Engineer: The binder covers a largely helical surface, mixing hydrophobic patches with charged side chains, on the C-terminal domain of glutathione S-transferase Mu 3 from Macaca fuscata fuscata.

The target sequence is TEEEKIRVDIIENQVMDFRTQLIRLCYSSDHEKLKPQYLEELPGQLKQFSVFLGKFSWFAGEKLTFVDFLTYDILDQNRIFEPKCLDEFPNLKAFMCRFEALEKIAAYIQSDQFFKMPI

The starting design, a 63-residue minibinder, is QFTKEENKKQMEKLERVLFRYIETTDEIARALGFSDDTPVYDADFFERILRLYKLMKVYFEDQ

In silico complex, binder last:
């Protein structure tokens, strides 16, 4: 639908922006100085995703689409980076659990050393 | 639930975004002063890209 297409476009761009900020931190020689700023801004970034998800099960709406995979990935990276960052956003925590509970996803995660940590 | 055709479209969209992830990472590395010959990707970066691709493939396509 047109609304789903619009939501997908918004999320894709938001994920790209969010990922860009993390990549800049990770590759910067000044990451010790940038990390406090990143952590200060992190709740604001997460709030944007939380508000957009709202009461929907998935970011495009009621159907799982590729943007949910993109969002799961960046949220997981940030959860590894800062484990408590999702505590303030119950619907995002629920989304992560819902994604991980998908039968085929759960089987894949269990079969792979998925949780190697990029720092 | 998606049709087989819709699943294929979802995979194509992800593949395009993953290509942009690679390009964007290179652009950021160049802006930060990494040389053209220095690999900016470690094994964890590529592994995460492949894992994301495989997650989609497992869900939307048979193995």
């Amino acid at each position: 639908t047109e609304e789903e297409k619009i939501r997908v476009d918004i999320i894709e761009n938001q994920v790209m922006d969010f990922r860009t900020q993390l990549i800049r931190l990770c590759y910067s020689s000044d990451h010790e100085k940038l990390k406090p700023q990143y952590l200060e801004e992190l709740p604001g970034q997460l709030k944007q995703f939380s508000v957009f998800l709202g009461k929907f099960s998935w970011f495009a709406g009621e159907k799982l689409t590729f943007v949910d995979f993109l969002t799961y990935d960046i949220l997981d990276q940030n959860r590894i980076f800062e484990p408590k960052c999702l505590d303030e956003f119950p619907n995002l925590k629920a989304f992560m659990c819902r994604f991980e509970a998908l039968e085929k996803i759960a089987a894949y995660i269990q079969s792979d050393q998925f949780f190697k940590m990029p720092i | 639930q998606f049709t087989k055709e819709e699943n294929k479209k979802q995979m194509e969209k992800l593949e395009r975004v993953l290509f942009r992830y690679i390009e964007t990472t290179d652009e950021i590395a160049r802006a930060l002063g990494f040389s053209d010959d220095t690999p900016v990707y470690d094994a964890d970066f590529f592994e995460r890209i492949l894992r994301l691709y495989k997650l989609m493939k497992v869900y939307f396509e048979d193995q």

Analyst: Every structure and outcome here is computed, and none of these binders has been made or assayed. Each mutant is compared with the working design, the best one up to that point.

Engineer: In binder helix 1, Leu14 rests against target Leu70. What does Leu14 to Glu do?

Analyst: It is predicted to weaken binding and is dropped. No reliable bound arrangement emerges, probably because a charge is costly to bury against leucine.

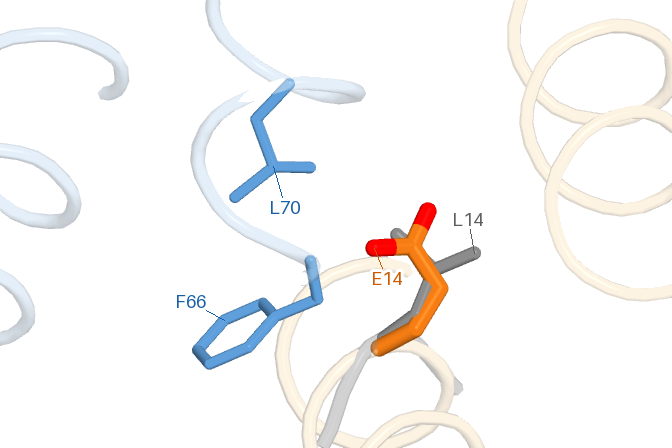
Leu14 to Glu, with the old side chain gray, the new one orange, and target Phe66 and Leu70 blue. Each close-up shows one of several predicted models, with close polar atoms joined by dashes; the text counts only contacts that most of the models share.

Engineer: What about Val17 to Leu, Ile28 to Val, Leu32 to Phe and Arg48 to Lys? In helix 1, Val17 touches target Glu12 and Leu70, Ile28 target Thr20, Ile23 and Arg24, and Leu32 target Tyr27. Arg48, in helix 2, forms salt bridges with target Asp73 and Asp76.

Analyst: The mutant underperforms in silico, and its placement is uncertain. Lysine may bridge the aspartates less well than arginine's broad guanidinium group, but no substitution is isolated.

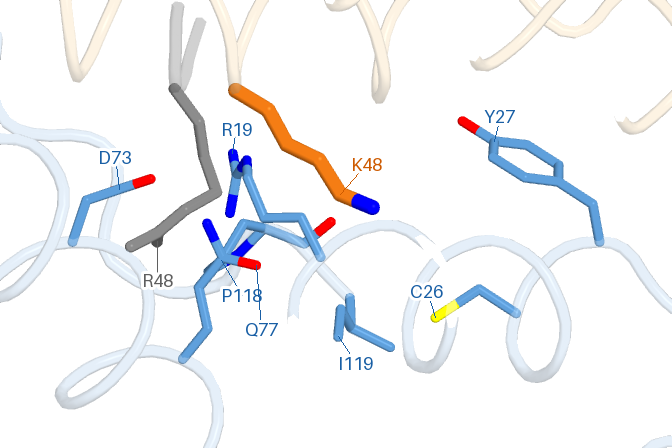
Arg48 to Lys, with target residues including Asp73 and Gln77.

Engineer: Suppose Arg48 to Lys comes with Gln10 to Met, Phe60 to Tyr and Asp62 to Ser. Gln10 hydrogen-bonds to the backbone of target Phe66, Phe60 meets target Phe69, and Asp62 grazes target Lys104.

Analyst: That is predicted to be severely damaging, with no dependable pose. Methionine cannot reproduce glutamine's hydrogen bond, which may add to any cost of the lysine.

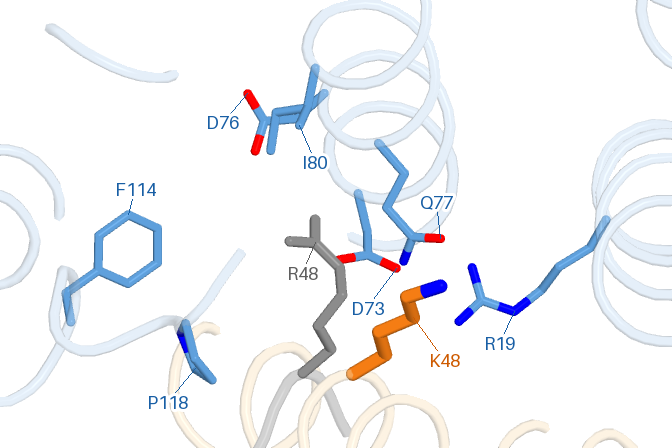
Arg48 to Lys, with target residues including Asp73, Asp76 and Gln77.

Engineer: Binder Tyr21, in helix 1, lies against target Met16 and Arg19. How does Tyr21 to Glu fare?

Analyst: It is predicted to be tolerated, though it is not adopted. The glutamate forms a salt bridge with target Arg19 and touches Ile23, plausibly offsetting the lost ring.

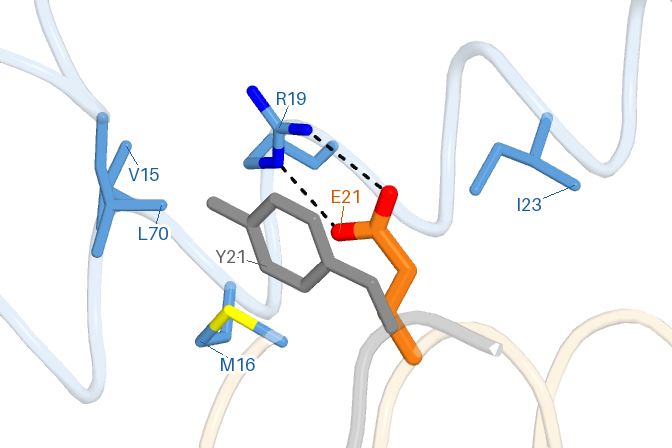
Tyr21 to Glu, with target Met16, Arg19 and Ile23.

Engineer: And Phe34 to Leu, in the binder's loop, where the ring just brushes target Tyr27?

Analyst: Predicted binding is about the same, and Phe34 stays. Leucine is equally peripheral, and binder Val40 loses its backbone hydrogen bond to target Tyr27, suggesting that neither ring nor bond is essential.

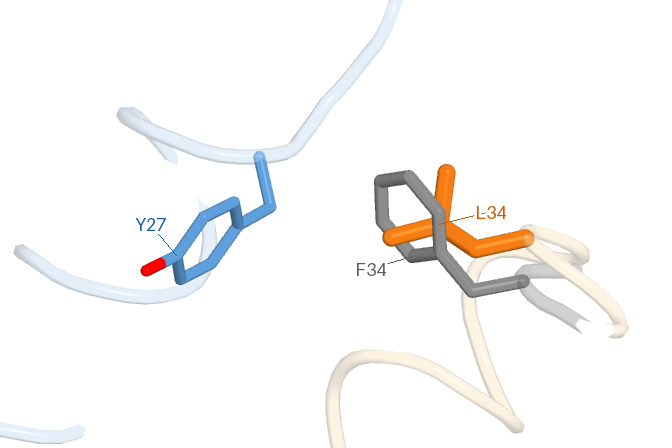
Phe34 to Leu, with target Tyr27.

Engineer: What of Leu14 to Phe, Arg20 to Pro, Tyr21 to Ile and Phe60 to Asp together? On the target, the old residues touch Leu70, Met16, Met16 plus Arg19, and Phe69, respectively.

Analyst: This mutant underperforms badly in silico and has no trustworthy pose. Proline probably disrupts helix 1, and aspartate brings charge to a hydrophobic patch, though their shares are unknown.

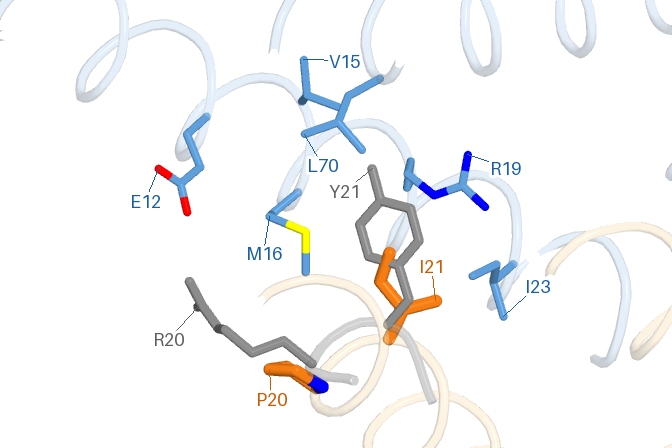
Tyr21 to Ile and Arg20 to Pro, with target Glu12, Met16 and Arg19.

Engineer: How about Gln10 to Arg, Thr25 to Leu, Val40 to Leu and Asp44 to Trp? Gln10 bonds to the target backbone, Thr25 to target Arg19, and Val40's backbone to target Tyr27. Asp44 skims target Met117 and Pro118.

Analyst: They are predicted to weaken binding greatly, so the starting design stands. The complex is too uncertain to give contacts, but losing the Gln10 hydrogen bond is one possible cause.

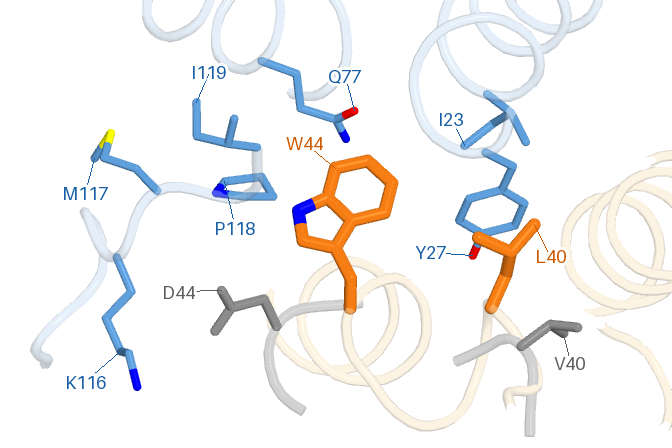
Asp44 to Trp and Val40 to Leu, overlaid on the working design's pose, with target Tyr27, Met117 and Pro118.

Engineer: What if only Leu32 to Phe and Asp44 to Trp are combined, the first beside target Tyr27 and the second at the edge of target Pro118?

Analyst: The pair outperforms the start in silico and becomes the working design. Phe32 spreads across target Arg24, Tyr27 and Ser28, while Trp44 lies on target Pro118. The larger rings likely cover more surface, though neither earns separate credit. Both occur in earlier losing mutants, so a poor combination need not condemn each member.

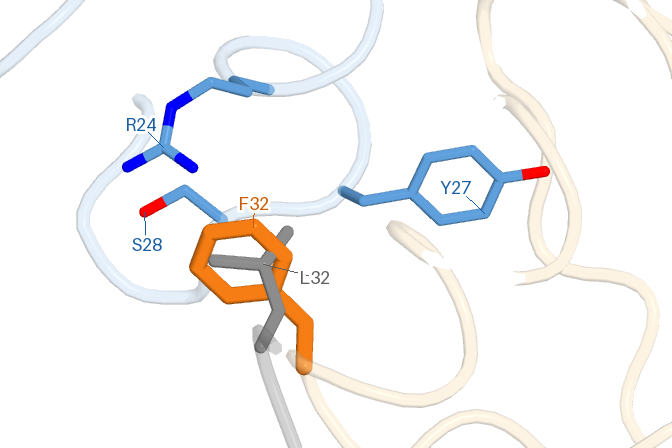
Leu32 to Phe, with target Arg24, Tyr27 and Ser28.

Engineer: From there, what do Arg20 to Tyr, Tyr21 to Glu and Trp44 to Glu do? Arg20 pairs with target Glu12, Tyr21 contacts target Met16, Arg19 and Leu70, and Trp44 covers target Pro118.

Analyst: They are predicted to be damaging. Glu21 again pairs with target Arg19, but Tyr20 hardly reaches the target and Glu44 makes no lasting contact. Since Glu21 alone is tolerated in the starting design, the other substitutions are likelier causes.

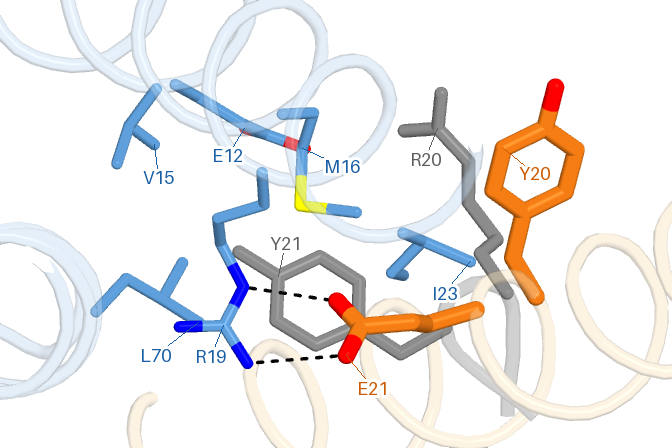
Tyr21 to Glu and Arg20 to Tyr, with target Glu12, Met16 and Arg19.

Engineer: And Arg20 to Glu, Phe32 to Tyr and Met56 to Ile? These alter the partner of target Glu12, the ring on target Tyr27, and a helix 2 contact with target Phe66 and Phe69.

Analyst: The mutant comes out level in silico and is not kept. Glu20 sits near the like charge of target Glu12, but binder Arg16 takes over the salt bridge, perhaps compensating. Tyr32 and Ile56 preserve most of the old packing.

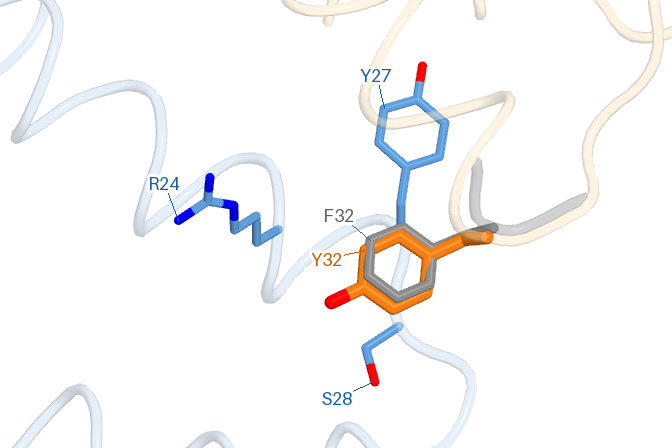
Phe32 to Tyr, with target Arg24, Tyr27 and Ser28.

Engineer: What happens with Ile28 to Ser, Glu47 to Asn and Leu52 to Tyr? Ile28 sits on target Ile23 and Arg24, Glu47 grazes target Met117, and Leu52 nestles against target Phe69, Leu70 and Asp73.

Analyst: Binding is predicted to weaken sharply, and no convincing complex forms. Serine gives up nonpolar bulk while tyrosine may crowd a site that fits leucine, so either could be responsible.

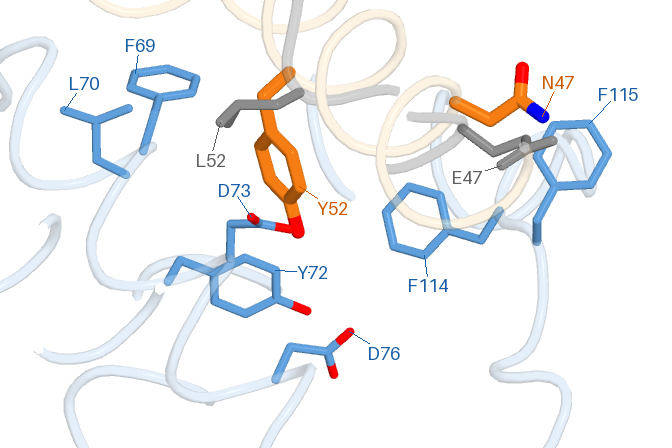
Leu52 to Tyr and Glu47 to Asn, with target Phe69, Leu70 and Asp73.

Engineer: How does Ile28 to Arg do alone, at that contact with target Ile23 and Arg24?

Analyst: It underperforms in silico, so isoleucine stays. The arginine hydrogen-bonds to target Thr20, but binder Tyr21 and Thr25 lose their bonds to target Arg19. A long cation seems ill suited to nonpolar surface flanked by arginines.

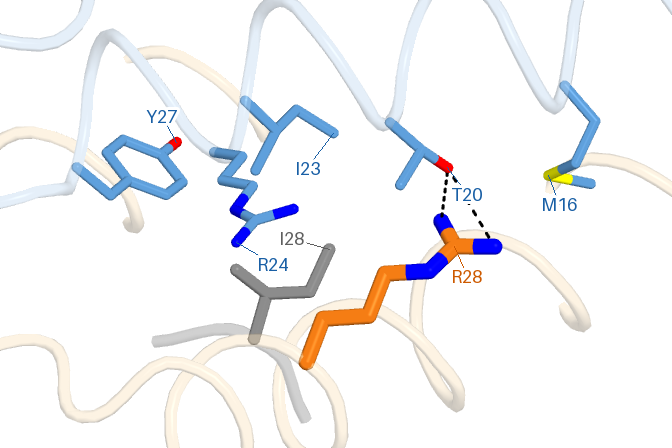
Ile28 to Arg, with target Thr20, Ile23 and Arg24.

Engineer: One helical turn away, binder Thr24 touches target Met16. What about Thr24 to Gln?

Analyst: The substitution is predicted to be tolerated, and the working design is unchanged. Glutamine hydrogen-bonds to target Arg19, Thr20 and the Met16 backbone, and reaches Ile23. These contacts do not explain the lack of gain.

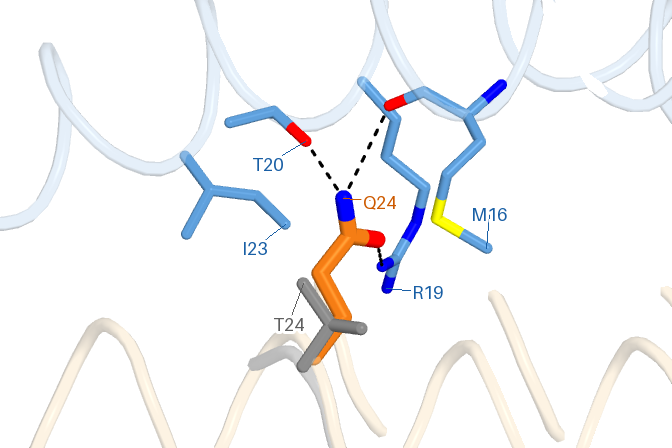
Thr24 to Gln, with target Met16, Arg19, Thr20 and Ile23.

Engineer: What comes of Ala31 to Glu, Asp37 to Arg, Tyr41 to His and Met56 to Ala? Ala31 and Asp37 have no stable target contact, Tyr41 brushes target Tyr27, and Met56 meets target Phe66 and Phe69.

Analyst: The set is predicted to be advantageous and is carried forward. Glu31 gains a salt bridge with target Arg24, Arg37 has no steady partner, His41 makes only glancing contact, and Ala56 retains target Phe69. The new charge pair is a plausible contributor, but it is not isolated.

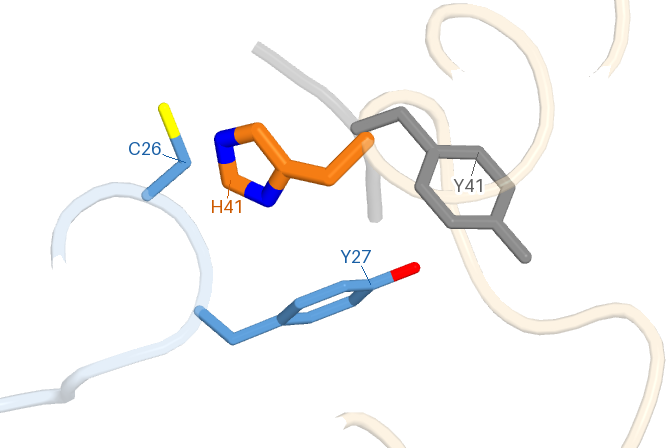
Tyr41 to His, with target Cys26 and Tyr27.

Engineer: Binder Asp42, in helix 2, hydrogen-bonds to target Tyr27. What does Asp42 to Arg do?

Analyst: It is predicted to strengthen binding and joins the working design. Arg42 lies against target Tyr27, and binder Arg37 now reaches that ring and the backbone of target Cys26. Arginine's long side chain may offer the ring better packing while helping nearby residues settle.

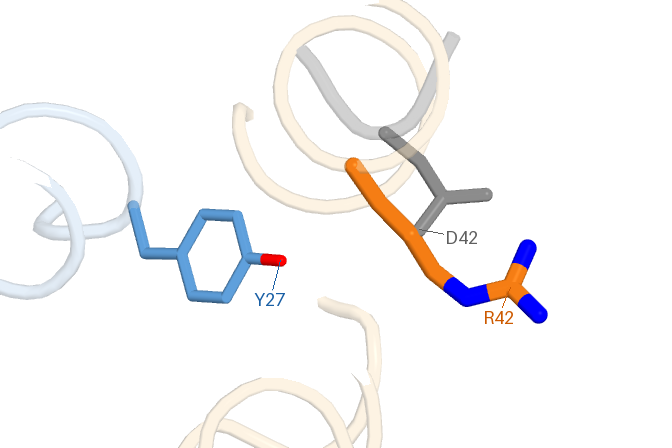
Asp42 to Arg, with target Tyr27.

Engineer: And Gln10 to Leu, Leu14 to Glu and Leu52 to Tyr? Gln10 bonds to the backbone of target Phe66, Leu14 touches target Phe66 and Leu70, and Leu52 target Phe69, Leu70 and Asp73.

Analyst: The mutant underperforms by a wide margin in silico, with no credible placement. Glu14 is already unfavorable alone, and a lost hydrogen bond and a bulkier ring may compound it.

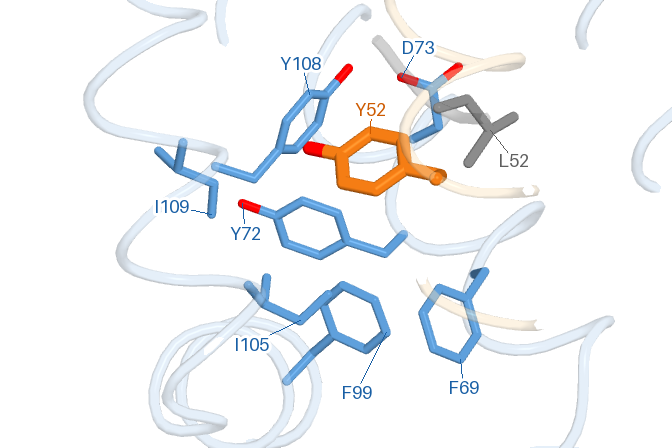
Leu52 to Tyr, with target Phe69, Tyr72 and Asp73.

Engineer: What about Tyr21 to Ala, Thr38 to Val, Arg42 to Lys and Leu52 to Ile? Tyr21 covers target Met16, Arg19 and Leu70, Thr38 and Arg42 touch target Tyr27, and Leu52 sits as before.

Analyst: Together they are predicted to be damaging, and none is kept. Ala21 retains only target Met16, Val38 and Lys42 leave target Tyr27, and Ile52 loses target Leu70. Thinner packing at several sites is the likely cost.

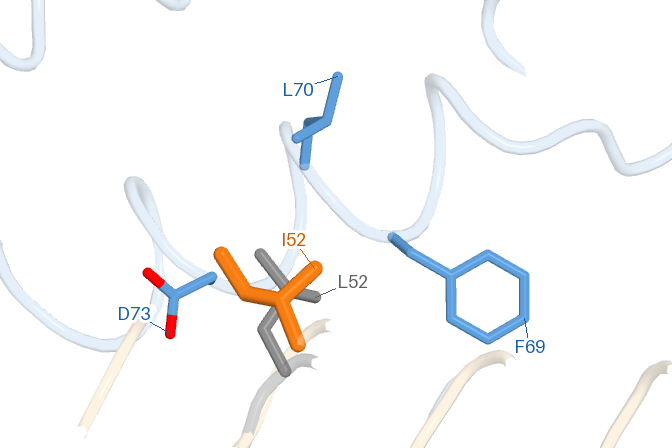
Leu52 to Ile, with target Phe69, Leu70 and Asp73.

Engineer: How do Thr24 to Gln, Thr25 to Val and Thr38 to Val combine? Thr24 and Thr25 now both hydrogen-bond to target Arg19, and Thr38 rests on target Tyr27.

Analyst: This mutant outperforms the working design in silico and replaces it. Gln24 again bonds to target Met16, Arg19 and Thr20, while Val25 keeps a backbone bond to target Tyr27 and Val38 contacts that ring. Glutamine may satisfy the polar groups while the valines add nonpolar surface, but the contributions cannot be separated.

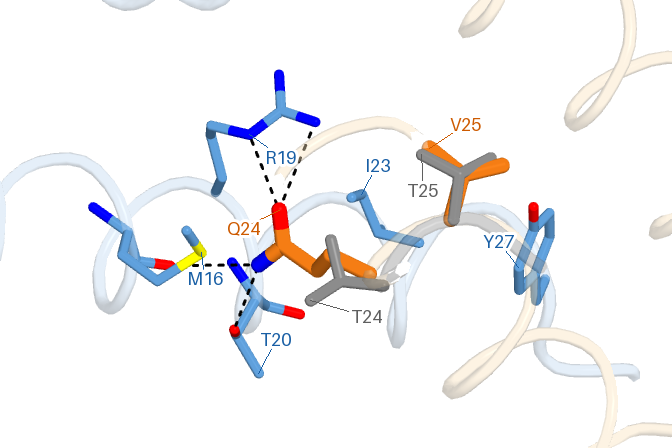
Thr24 to Gln and Thr25 to Val, with target Met16, Arg19, Thr20 and Tyr27.

Engineer: Binder His41 now sits against target Cys26 and Tyr27. What does His41 to Tyr do?

Analyst: The reversal is predicted to be neutral, so histidine stays. Tyrosine keeps those contacts and adds target Ile119, suggesting that either ring serves.

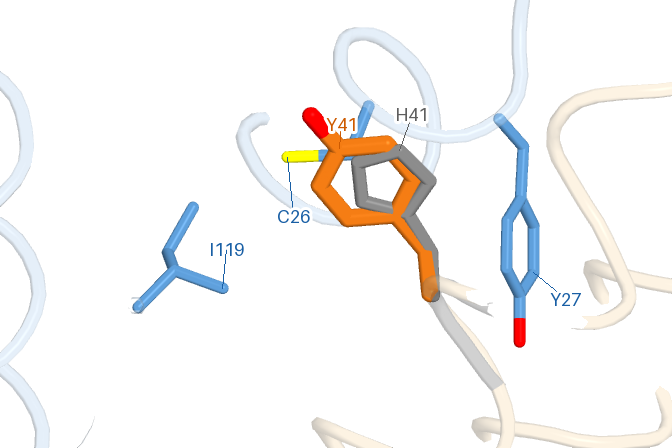
His41 to Tyr, with target Cys26, Tyr27 and Ile119.

Engineer: Which design is best overall?

Analyst: The one carrying Gln24, Val25, Glu31, Phe32, Arg37, Val38, His41, Arg42, Trp44 and Ala56. It far outperforms the start in silico, with a confidently modelled interface.

Its sequence is QFTKEENKKQMEKLERVLFRYIEQVDEIAREFGFSDRVPVHRAWFFERILRLYKLAKVYFEDQ

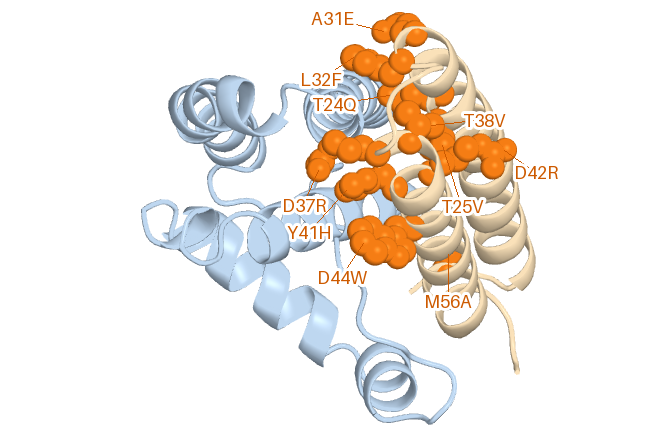
The final complex, with the target pale blue, the binder pale orange, and side chains that differ from the start as orange spheres.

Engineer: So what does this target want from a binder?

Analyst: The predictions favor nonpolar cover for target Phe66, Phe69 and Leu70, supplied by binder Leu14, Val17, Leu52 and Phe60, and by Leu55 and Tyr59, which are never varied. They also favor keeping binder Gln10 on the target backbone and Arg48 on target Asp73 and Asp76, although that evidence comes only from combined substitutions.

The predicted gains cluster around target Arg19 to Ser28. There the preferred binder has Ile28 on nonpolar surface, Glu31 opposite target Arg24, Gln24 together with Val25 and Val38, and Phe32, Arg37 and Arg42 around target Tyr27. Binder Trp44 adds a ring on target Pro118. Only Arg42 shows a gain as a lone substitution.

Binder positions 20, 21, 34, 41 and 56 accept some variation. The predictions argue against glutamate at 14 and arginine at 28 and, less directly, against proline within helix 1, tyrosine at 52 and stripping away the packing around target Tyr27.